Researcher: The target is a response regulatory domain-containing protein from Bacteroidota, possibly just one domain of it, and the binder is a 92-residue minibinder.

Target sequence: MKKILIVDDEPNIVMSLEYTFKKNNFEVFIARDGQEALDILKNQLPDIIILDVMMPMVDGYSTLEQIKQEPRLENCKVIFLSAKNKEKDIEKGLSLGANLYITKPFSLKKLVEQAQELLN

Starting binder: DEIEDVLELLREFSPDNADEIVDELLDILEEIDDEEAPELFAELVEFFRERSKHSPEFRRAIRSFERQPDPGSRASLEIFVVPMLARMLEQQ

Predicted starting complex, target first:
């Protein structure tokens, strides 16, 4: 069973992602901010992380930078999910090591497909 | 009509068929055009309000979604419908 960590503070997005990924046979972990995500990652090795950029306190870019400093997390795939849709924002996310950058609003069906493709 | 198709699926929704209904709903929602999406959103809000009037949490979720900048856009409909259905299953 594949493991996914969803990091987002918007309740409707989190519930949508949780339901849809569980339906597709993922074990789902949820963090509401970057610090909670890093705390979960101390004890869990997800196959994929969906990471919101615009979070209070520790944003998604900072969270990914810290993830990339951990050798045990080197195989985790990261998808940014963000309302920031300027080319500069997308390029920044990818340059930090994200495998995909998906802008809000997004298709739930397409997101699950892209996540599964990354894990093939 | 795609709006009536969505409403029929929601009327059939139950724990026994939830995954199938969600799959079919998502397929239809990907095909809704931008002119129909606001009308469908209004119908969905009415549908969920009628079935959850004893749940303050459920009604707060609807109001929270209505405050989004573009709540009736096609992409936003999926993010509205799926969590509302998930909440319905939790209440059973």
């Amino acid at each position: 069973m594949k493991k996914i960590l969803i990091v987002d503070d918007e309740p409707n997005i989190v519930m949508s992602l949780e339901y849809t990924f569980k339906k597709n046979n993922f074990e789902v972990f949820i963090a509401r901010d970057g610090q909670e995500a890093l705390d979960i990652l101390k004890n869990q090795l997800p196959d994929i992380i969906i990471l919101d950029v615009m979070m209070p306190m520790v944003d998604g870019y900072s969270t990914l930078e810290q993830i990339k400093q951990e050798p045990r997390l080197e195989n985790c795939k990261v998808i940014f999910l963000s309302a920031k849709n300027k080319e500069k924002d997308i390029e920044k996310g990818l340059s930090l090591g994200a495998n995909l950058y998906i802008t809000k609003p997004f298709s739930l069906k397409k997101l699950v497909e892209q996540a599964q493709e990354l894990l093939n | 009509d795609e709006i009536e198709d969505v409403l029929e699926l929601l009327r059939e929704f139950s724990p026994d068929n939830a995954d199938e209904i969600v799959d079919e709903l998502l397929d239809i929602l990907e095909e809704i055009d931008d002119e129909e999406a606001p009308e469908l959103f209004a119908e969905l809000v009415e549908f969920f309000r009628e079935r959850s009037k004893h749940s303050p949490e459920f009604r707060r979720a609807i109001r929270s979604f209505e405050r989004q900048p573009d709540p009736g856009s096609r992409a936003s409909l999926e993010i509205f419908v799926v969590p509302m259905l998930a909440r319905m299953l939790e209440q059973q």

What does the site look like?

Modeller: The target's helices supply Pro11, Asn12, Ile13, Met15, Ser16, Tyr19, Thr20, Lys23, Leu108, Lys109 and Lys110, and its loops add Glu10, Pro105, Phe106 and Ser107. The binder faces them with helices 2, 4 and 5. All structures and changes in binding here are computed, not measured.

Researcher: Each candidate carries one mutation in the binder and is compared with the parent sequence, the best design so far. Would Val82→Leu make a stronger or a weaker binder?

Modeller: Far weaker, the predictions say. Val82, in helix 5, nestles against the target's Ser16, Tyr19 and Leu108. With leucine, the complex cannot be modelled with confidence. Leucine is just as hydrophobic but longer, so I suspect there is no room for it.

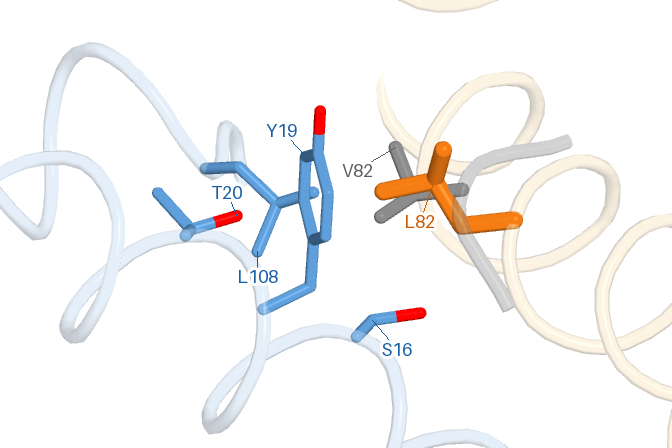
Val82→Leu beside the target's Ser16, Tyr19, Thr20 and Leu108, with the old side chain gray, the new one orange and target residues blue. Dashes in these pictures mark polar contacts in a single prediction; the description keeps to bonds found in a majority of the models.

Researcher: Does Asp19→Tyr bind more or less avidly than the parent sequence?

Modeller: Less avidly, by prediction. The binder's Asp19, in helix 2, hydrogen-bonds to the target's Tyr19 and rests against its Lys23. The mutant has no reliable placement on the target. A small, negative hydrogen-bond acceptor may suit those neighbours better than a bulky ring.

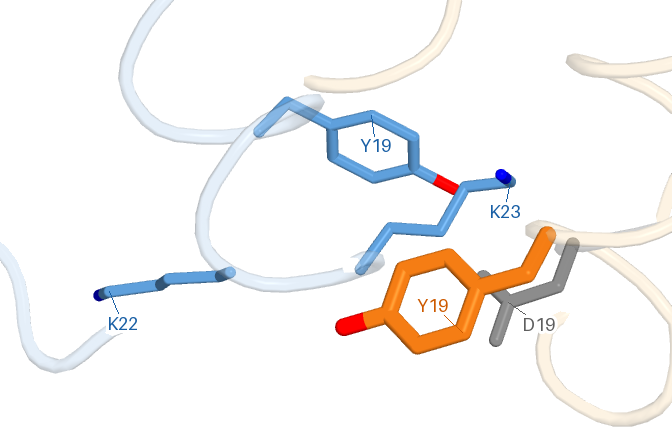
Asp19→Tyr with the target's Tyr19, Lys22 and Lys23.

Researcher: Is Glu30→Gln better, worse or the same?

Modeller: About the same in predicted binding, so the parent sequence stays. Glu30, in helix 2, hydrogen-bonds to the target's Ser107. Glutamine keeps that bond and also touches the target's Lys109. An amide can evidently stand in for the acid in this setting.

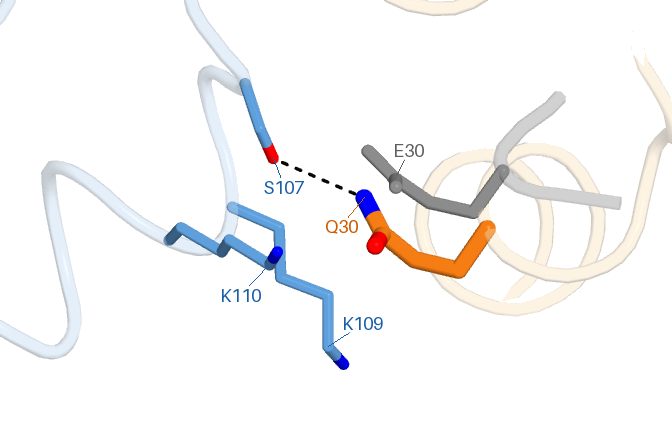
Glu30→Gln with the target's Ser107, Lys109 and Lys110.

Researcher: Would Val82→Gln be a stronger or a weaker candidate?

Modeller: Much weaker, as computed. In place of valine's fit against the target's Ser16, Tyr19 and Leu108, there is again no trustworthy arrangement. Both replacements are longer than valine, one greasy and one polar, which suggests that size or shape is the constraint.

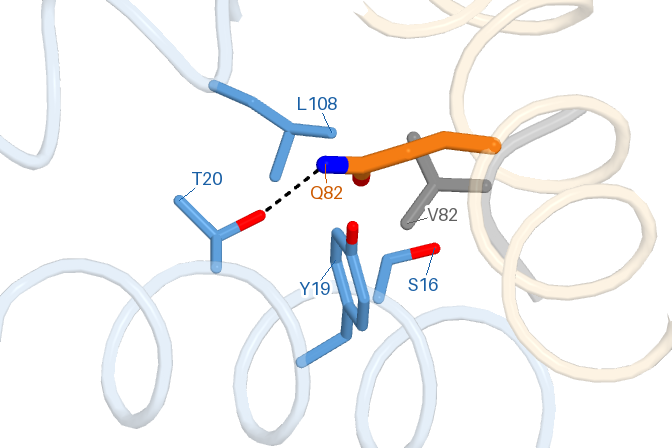
Val82→Gln with the target's Ser16, Tyr19, Thr20 and Leu108.

Researcher: Does Pro83→Ala bind less or more avidly?

Modeller: Far more avidly in the predictions, and it becomes the parent sequence. Pro83, in helix 5, touches the target's Asn12, Met15 and Ser16, and alanine keeps Asn12 and Met15. Elsewhere, the backbone of binder Ala61 gains a hydrogen bond to target Asn12, and binder Glu78 gains one to target Ser107. Binder Glu30 trades its bond with Ser107 for a salt bridge to target Lys109. Proline lacks the backbone NH that a helix uses for hydrogen bonding, so alanine plausibly lets helix 5 settle better on the site.

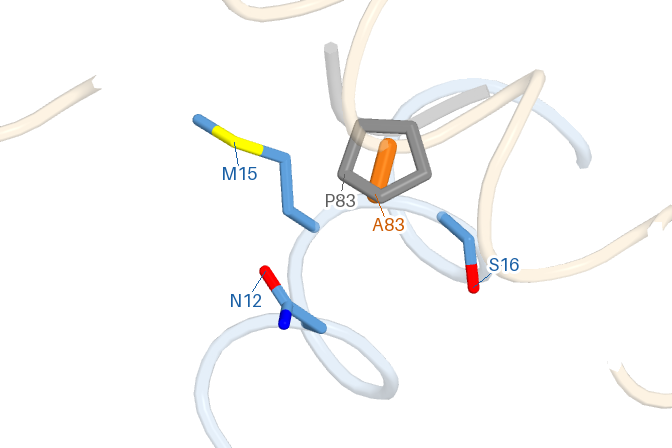
Pro83→Ala with the target's Asn12, Met15 and Ser16.

Researcher: With Ala83 in place, is Val22→Gln better, worse or the same?

Modeller: Far worse for predicted binding. Val22, in helix 2, lies against the target's Tyr19 and Lys23. Glutamine still touches Tyr19 and even hydrogen-bonds to it, but loses Lys23. The new bond probably cannot repay the loss of a compact nonpolar fit and the cost of taking an amide out of water.

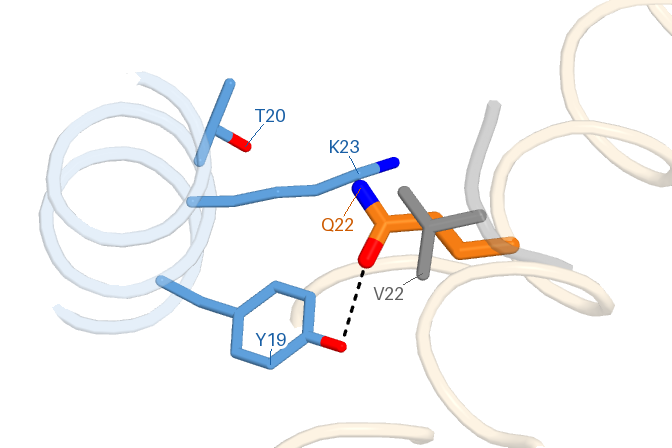
Val22→Gln with the target's Tyr19, Thr20 and Lys23.

Researcher: Would Glu78→Gln strengthen or weaken binding?

Modeller: It is predicted to strengthen it, and joins Ala83 in the parent sequence. Glu78, in helix 5, hydrogen-bonds to the target's Ser107 and the backbone of Leu108. Glutamine gives up the Ser107 bond, but lies against both residues and bonds to the backbone of both Leu108 and Lys109. Binder Glu30 regains its bond to Ser107 and moves its salt bridge from target Lys109 to Lys110. A neutral amide may be easier to bury against backbone than a charged acid, and it may leave Ser107 free for Glu30.

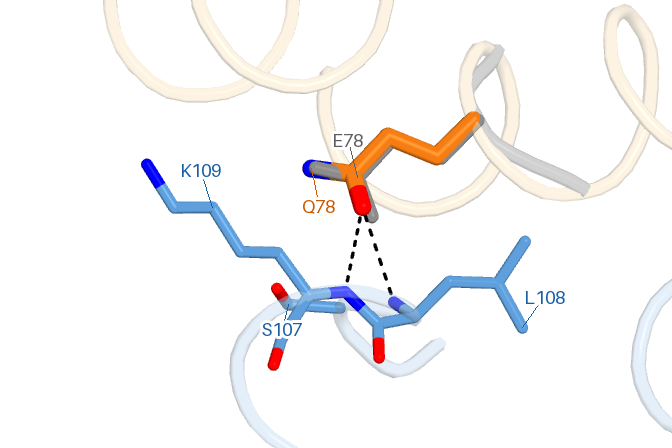
Glu78→Gln with the target's Ser107, Leu108 and Lys109.

Researcher: How avidly does Glu12→Gln bind, next to the parent sequence?

Modeller: About equally, by the calculation, so it is not kept. This binder position is in helix 1, and neither side chain makes lasting contact with the target. Its charge seems to matter little.

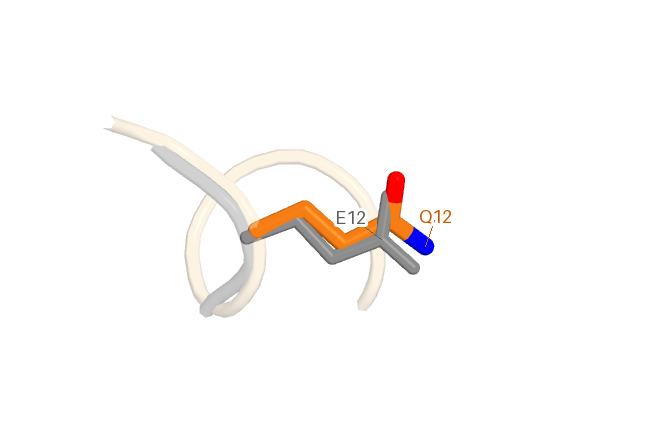
Glu12→Gln, with no target residue near enough to be drawn.

Researcher: Is Ala75→Ser better, worse or the same for binding?

Modeller: Much the same in the predictions, and alanine stays. Either residue, in helix 5, sits against Pro105 and Phe106 in the target's loop. Binder Glu30 picks up a contact with target Lys109, to no evident benefit. Serine is probably small enough to fit, but its hydroxyl finds no partner on the target.

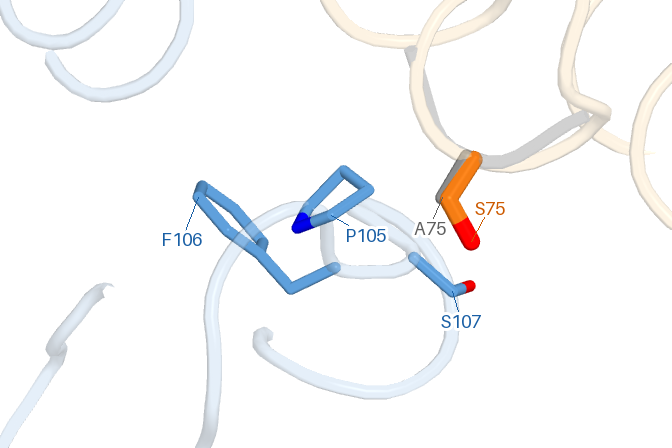
Ala75→Ser with the target's Pro105, Phe106 and Ser107.

Researcher: Would Leu89→Ala be stronger or weaker?

Modeller: Weaker, as modelled. Leu89, late in helix 5, leans on the target's Tyr19, whereas alanine has no steady contact with the target. A hydrogen bond appears between binder Ser64 and target Asn12 but does not compensate. Leucine's reach likely helps cover the tyrosine.

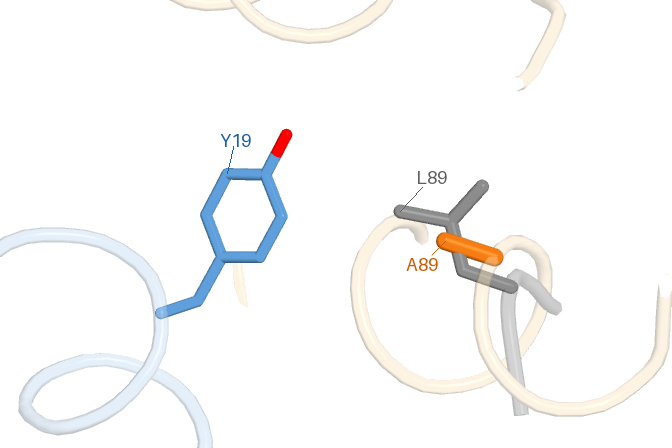
Leu89→Ala with the target's Tyr19.

Researcher: Does Glu30→Leu bind more or less avidly?

Modeller: It is expected to bind less avidly. In this parent sequence, Glu30 hydrogen-bonds to the target's Ser107 and forms a salt bridge with its Lys110. Leucine can do neither, and only grazes Ser107 and Lys109. Since glutamine was tolerated earlier, the position seems to need polarity, though that comparison predates the salt bridge.

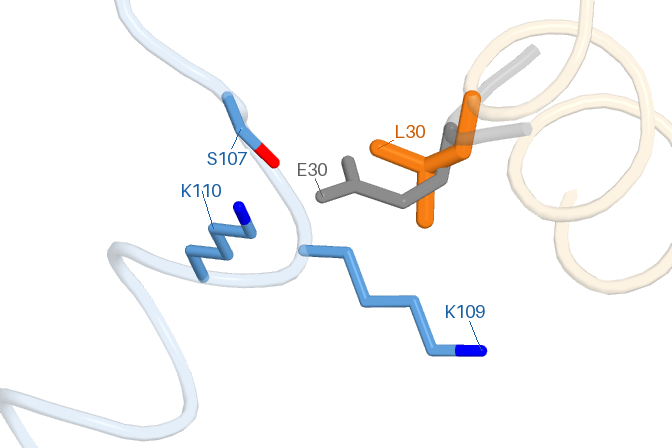
Glu30→Leu with the target's Ser107, Lys109 and Lys110.

Researcher: Is Arg87→Ser better, worse or no different?

Modeller: Predicted binding is worse. Arg87, in helix 5, lies against the target's Met15, which serine scarcely reaches. Shortening the side chain may leave that nonpolar surface uncovered.

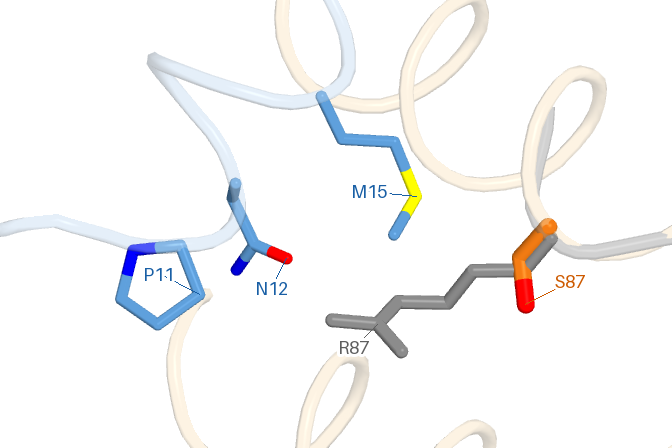
Arg87→Ser with the target's Pro11, Asn12 and Met15.

Researcher: Would Ala83→Pro, with Gln78 now present, be a stronger or a weaker candidate?

Modeller: Far weaker by prediction. Alanine here touches the target's Asn12, while proline also reaches Met15 and Ser16, and the backbone of binder Ile79 gains a bond to Ser16. However, binder Ala61 loses its bond to Asn12, Gln78 loses contact with target Ser107, and Leu89 comes away from target Tyr19. Losses so widely spread fit the idea that proline changes how the helix sits, despite its extra local contact.

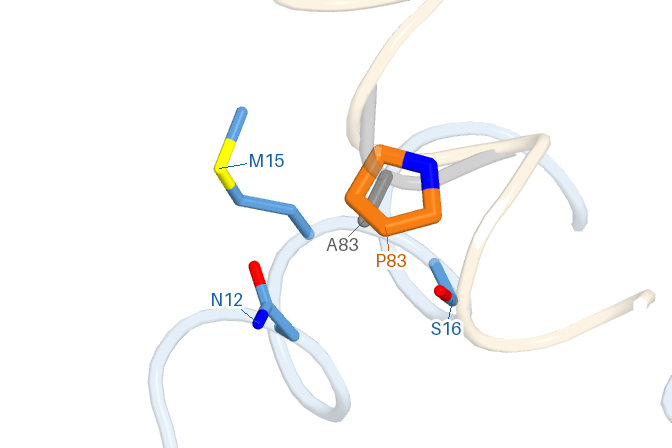
Ala83→Pro with the target's Asn12, Met15 and Ser16.

Researcher: Does Arg87→Lys bind less or more avidly than the parent sequence?

Modeller: Less avidly, as computed. Lysine keeps the positive charge and the contact with the target's Met15. The backbones of binder Ile79 and Ala83 even gain bonds to target Ser16, and binder Glu30 touches target Lys109. The contacts don't explain the decline.

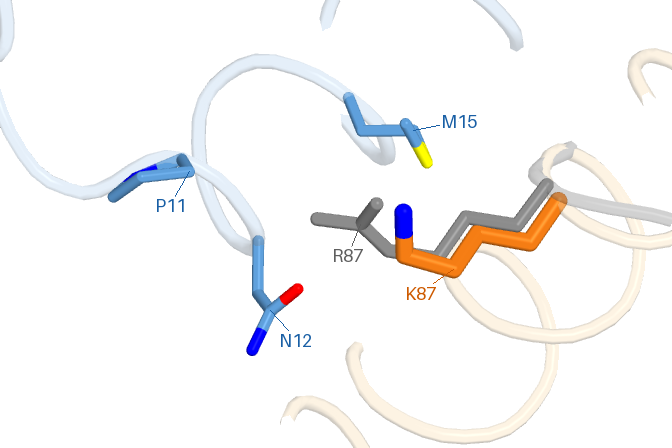
Arg87→Lys with the target's Pro11, Asn12 and Met15.

Researcher: And is Arg87→Phe better, worse or the same?

Modeller: Worse in the predictions. The ring also meets the target's Met15, but binder Ala61 loses its backbone bond to target Asn12. Taken with serine and lysine, this suggests that neither touching Met15 nor carrying a charge is enough. Arginine's guanidinium group may matter. It hydrogen-bonds to Asn12 in the starting design, but not in this parent sequence, so that explanation is uncertain.

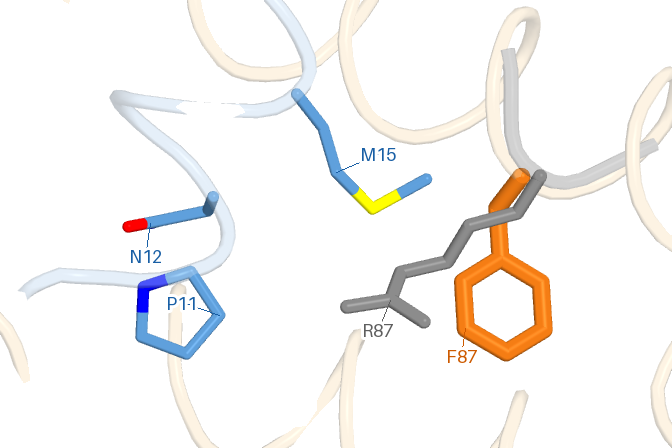
Arg87→Phe with the target's Pro11, Asn12 and Met15.

Researcher: Would Gln78→Trp make binding stronger or weaker?

Modeller: Far weaker, according to the modelling. Tryptophan still touches the target's Ser107 and Leu108, but loses glutamine's bonds to the backbone of Leu108 and Lys109. Binder Glu30 also loses Ser107 and Lys110. New bonds from binder Ser64 to target Asn12, and from the backbone of binder Ile79 to target Ser16, don't make up for it. The large ring seems to disrupt a polar network that a slim amide supports.

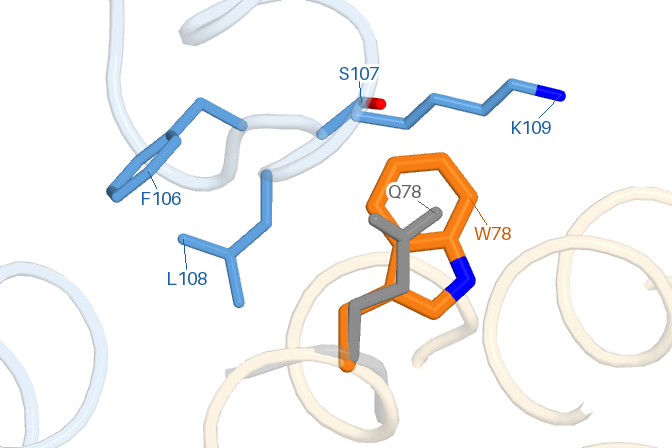
Gln78→Trp with the target's Phe106, Ser107, Leu108 and Lys109.

Researcher: Does Asp19→Trp bind more or less avidly?

Modeller: Less avidly, the predictions indicate. Tryptophan lies against the target's Tyr19 and Lys23 but lacks aspartate's hydrogen bond to the tyrosine. Binder Val22 also loses touch with Lys23, while binder Ser64 gains a bond to target Asn12. As with tyrosine at this position, aromatic bulk appears a poor substitute for a small acid.

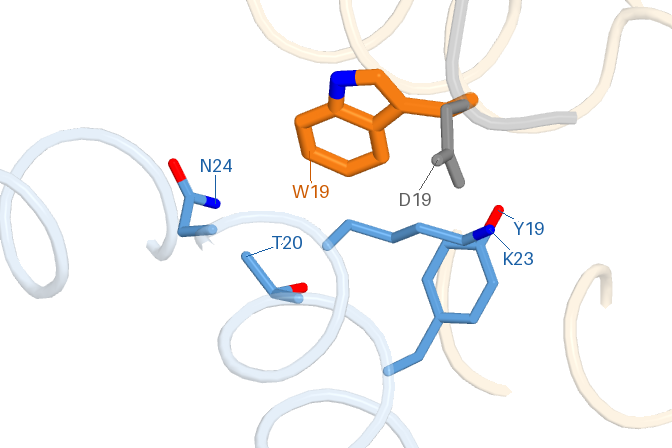
Asp19→Trp with the target's Tyr19, Thr20, Lys23 and Asn24.

Researcher: Is Phe65→Leu better, worse or the same?

Modeller: Worse for computed binding. Phe65, in helix 4, rests against the target's Asn12, which leucine only brushes. Binder Ile79 picks up contact with Asn12, but binder Gln78 loses contact with target Ser107. The broad, flat ring probably covers the asparagine better than leucine can.

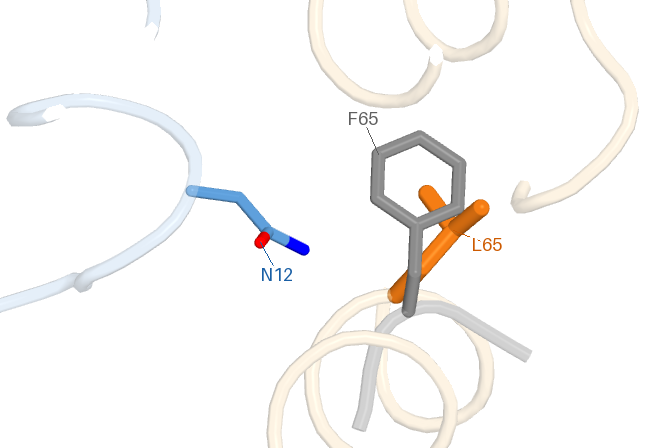
Phe65→Leu with the target's Asn12.

Researcher: Which design comes out best overall?

Modeller: The one carrying Pro83→Ala and Glu78→Gln. It is predicted to bind far better than the starting design, and its interface is modelled with confidence.

Final binder: DEIEDVLELLREFSPDNADEIVDELLDILEEIDDEEAPELFAELVEFFRERSKHSPEFRRAIRSFERQPDPGSRASLQIFVVAMLARMLEQQ

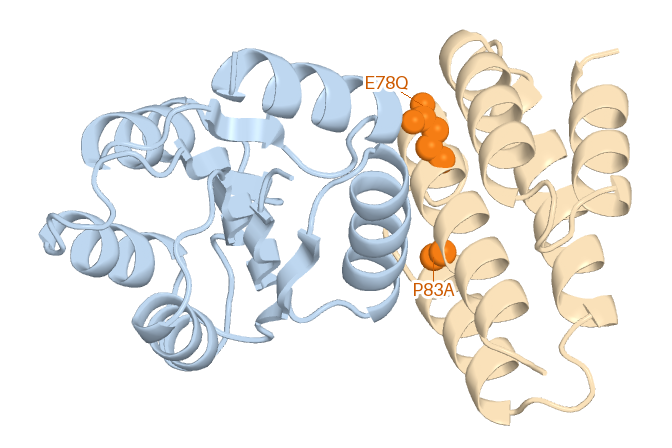
The whole final complex, with the target pale blue, the binder pale orange and the side chains that differ from the start as orange spheres.

Researcher: So what does this target want from a binder?

Modeller: The predictions favor a proline-free stretch of helix 5 across the site, with alanine at binder position 83 beside the target's Asn12 and a compact valine at 82 against its Ser16, Tyr19 and Leu108. At binder position 78, they favor a neutral amide that bonds to the backbone of the target's Leu108 and Lys109. Position 30 is best kept polar, next to the target's Ser107 and Lys110.

Around the target's Tyr19, they favor the binder's nonpolar Val22 and Leu89 and its hydrogen-bonding Asp19. The binder's Phe65 suits target Asn12, and its Arg87 outdoes every replacement tried beside target Met15. Binder position 75 accepts alanine or serine. Other contacts in the final model go untested: binder Ile79 with target Ile13 and Phe106, binder Ala86 with target Tyr19, and the salt bridges from binder Asp23 and Asp27 to target Lys23 and Lys109.

In the binder, the predictions argue against proline at 83, longer side chains at 82, glutamine at 22, large aromatics at 19 or 78, leucine at 30, and smaller residues at 65 or 89. An added contact is a poor guide on its own, since several candidates gain hydrogen bonds and are still predicted to bind less well.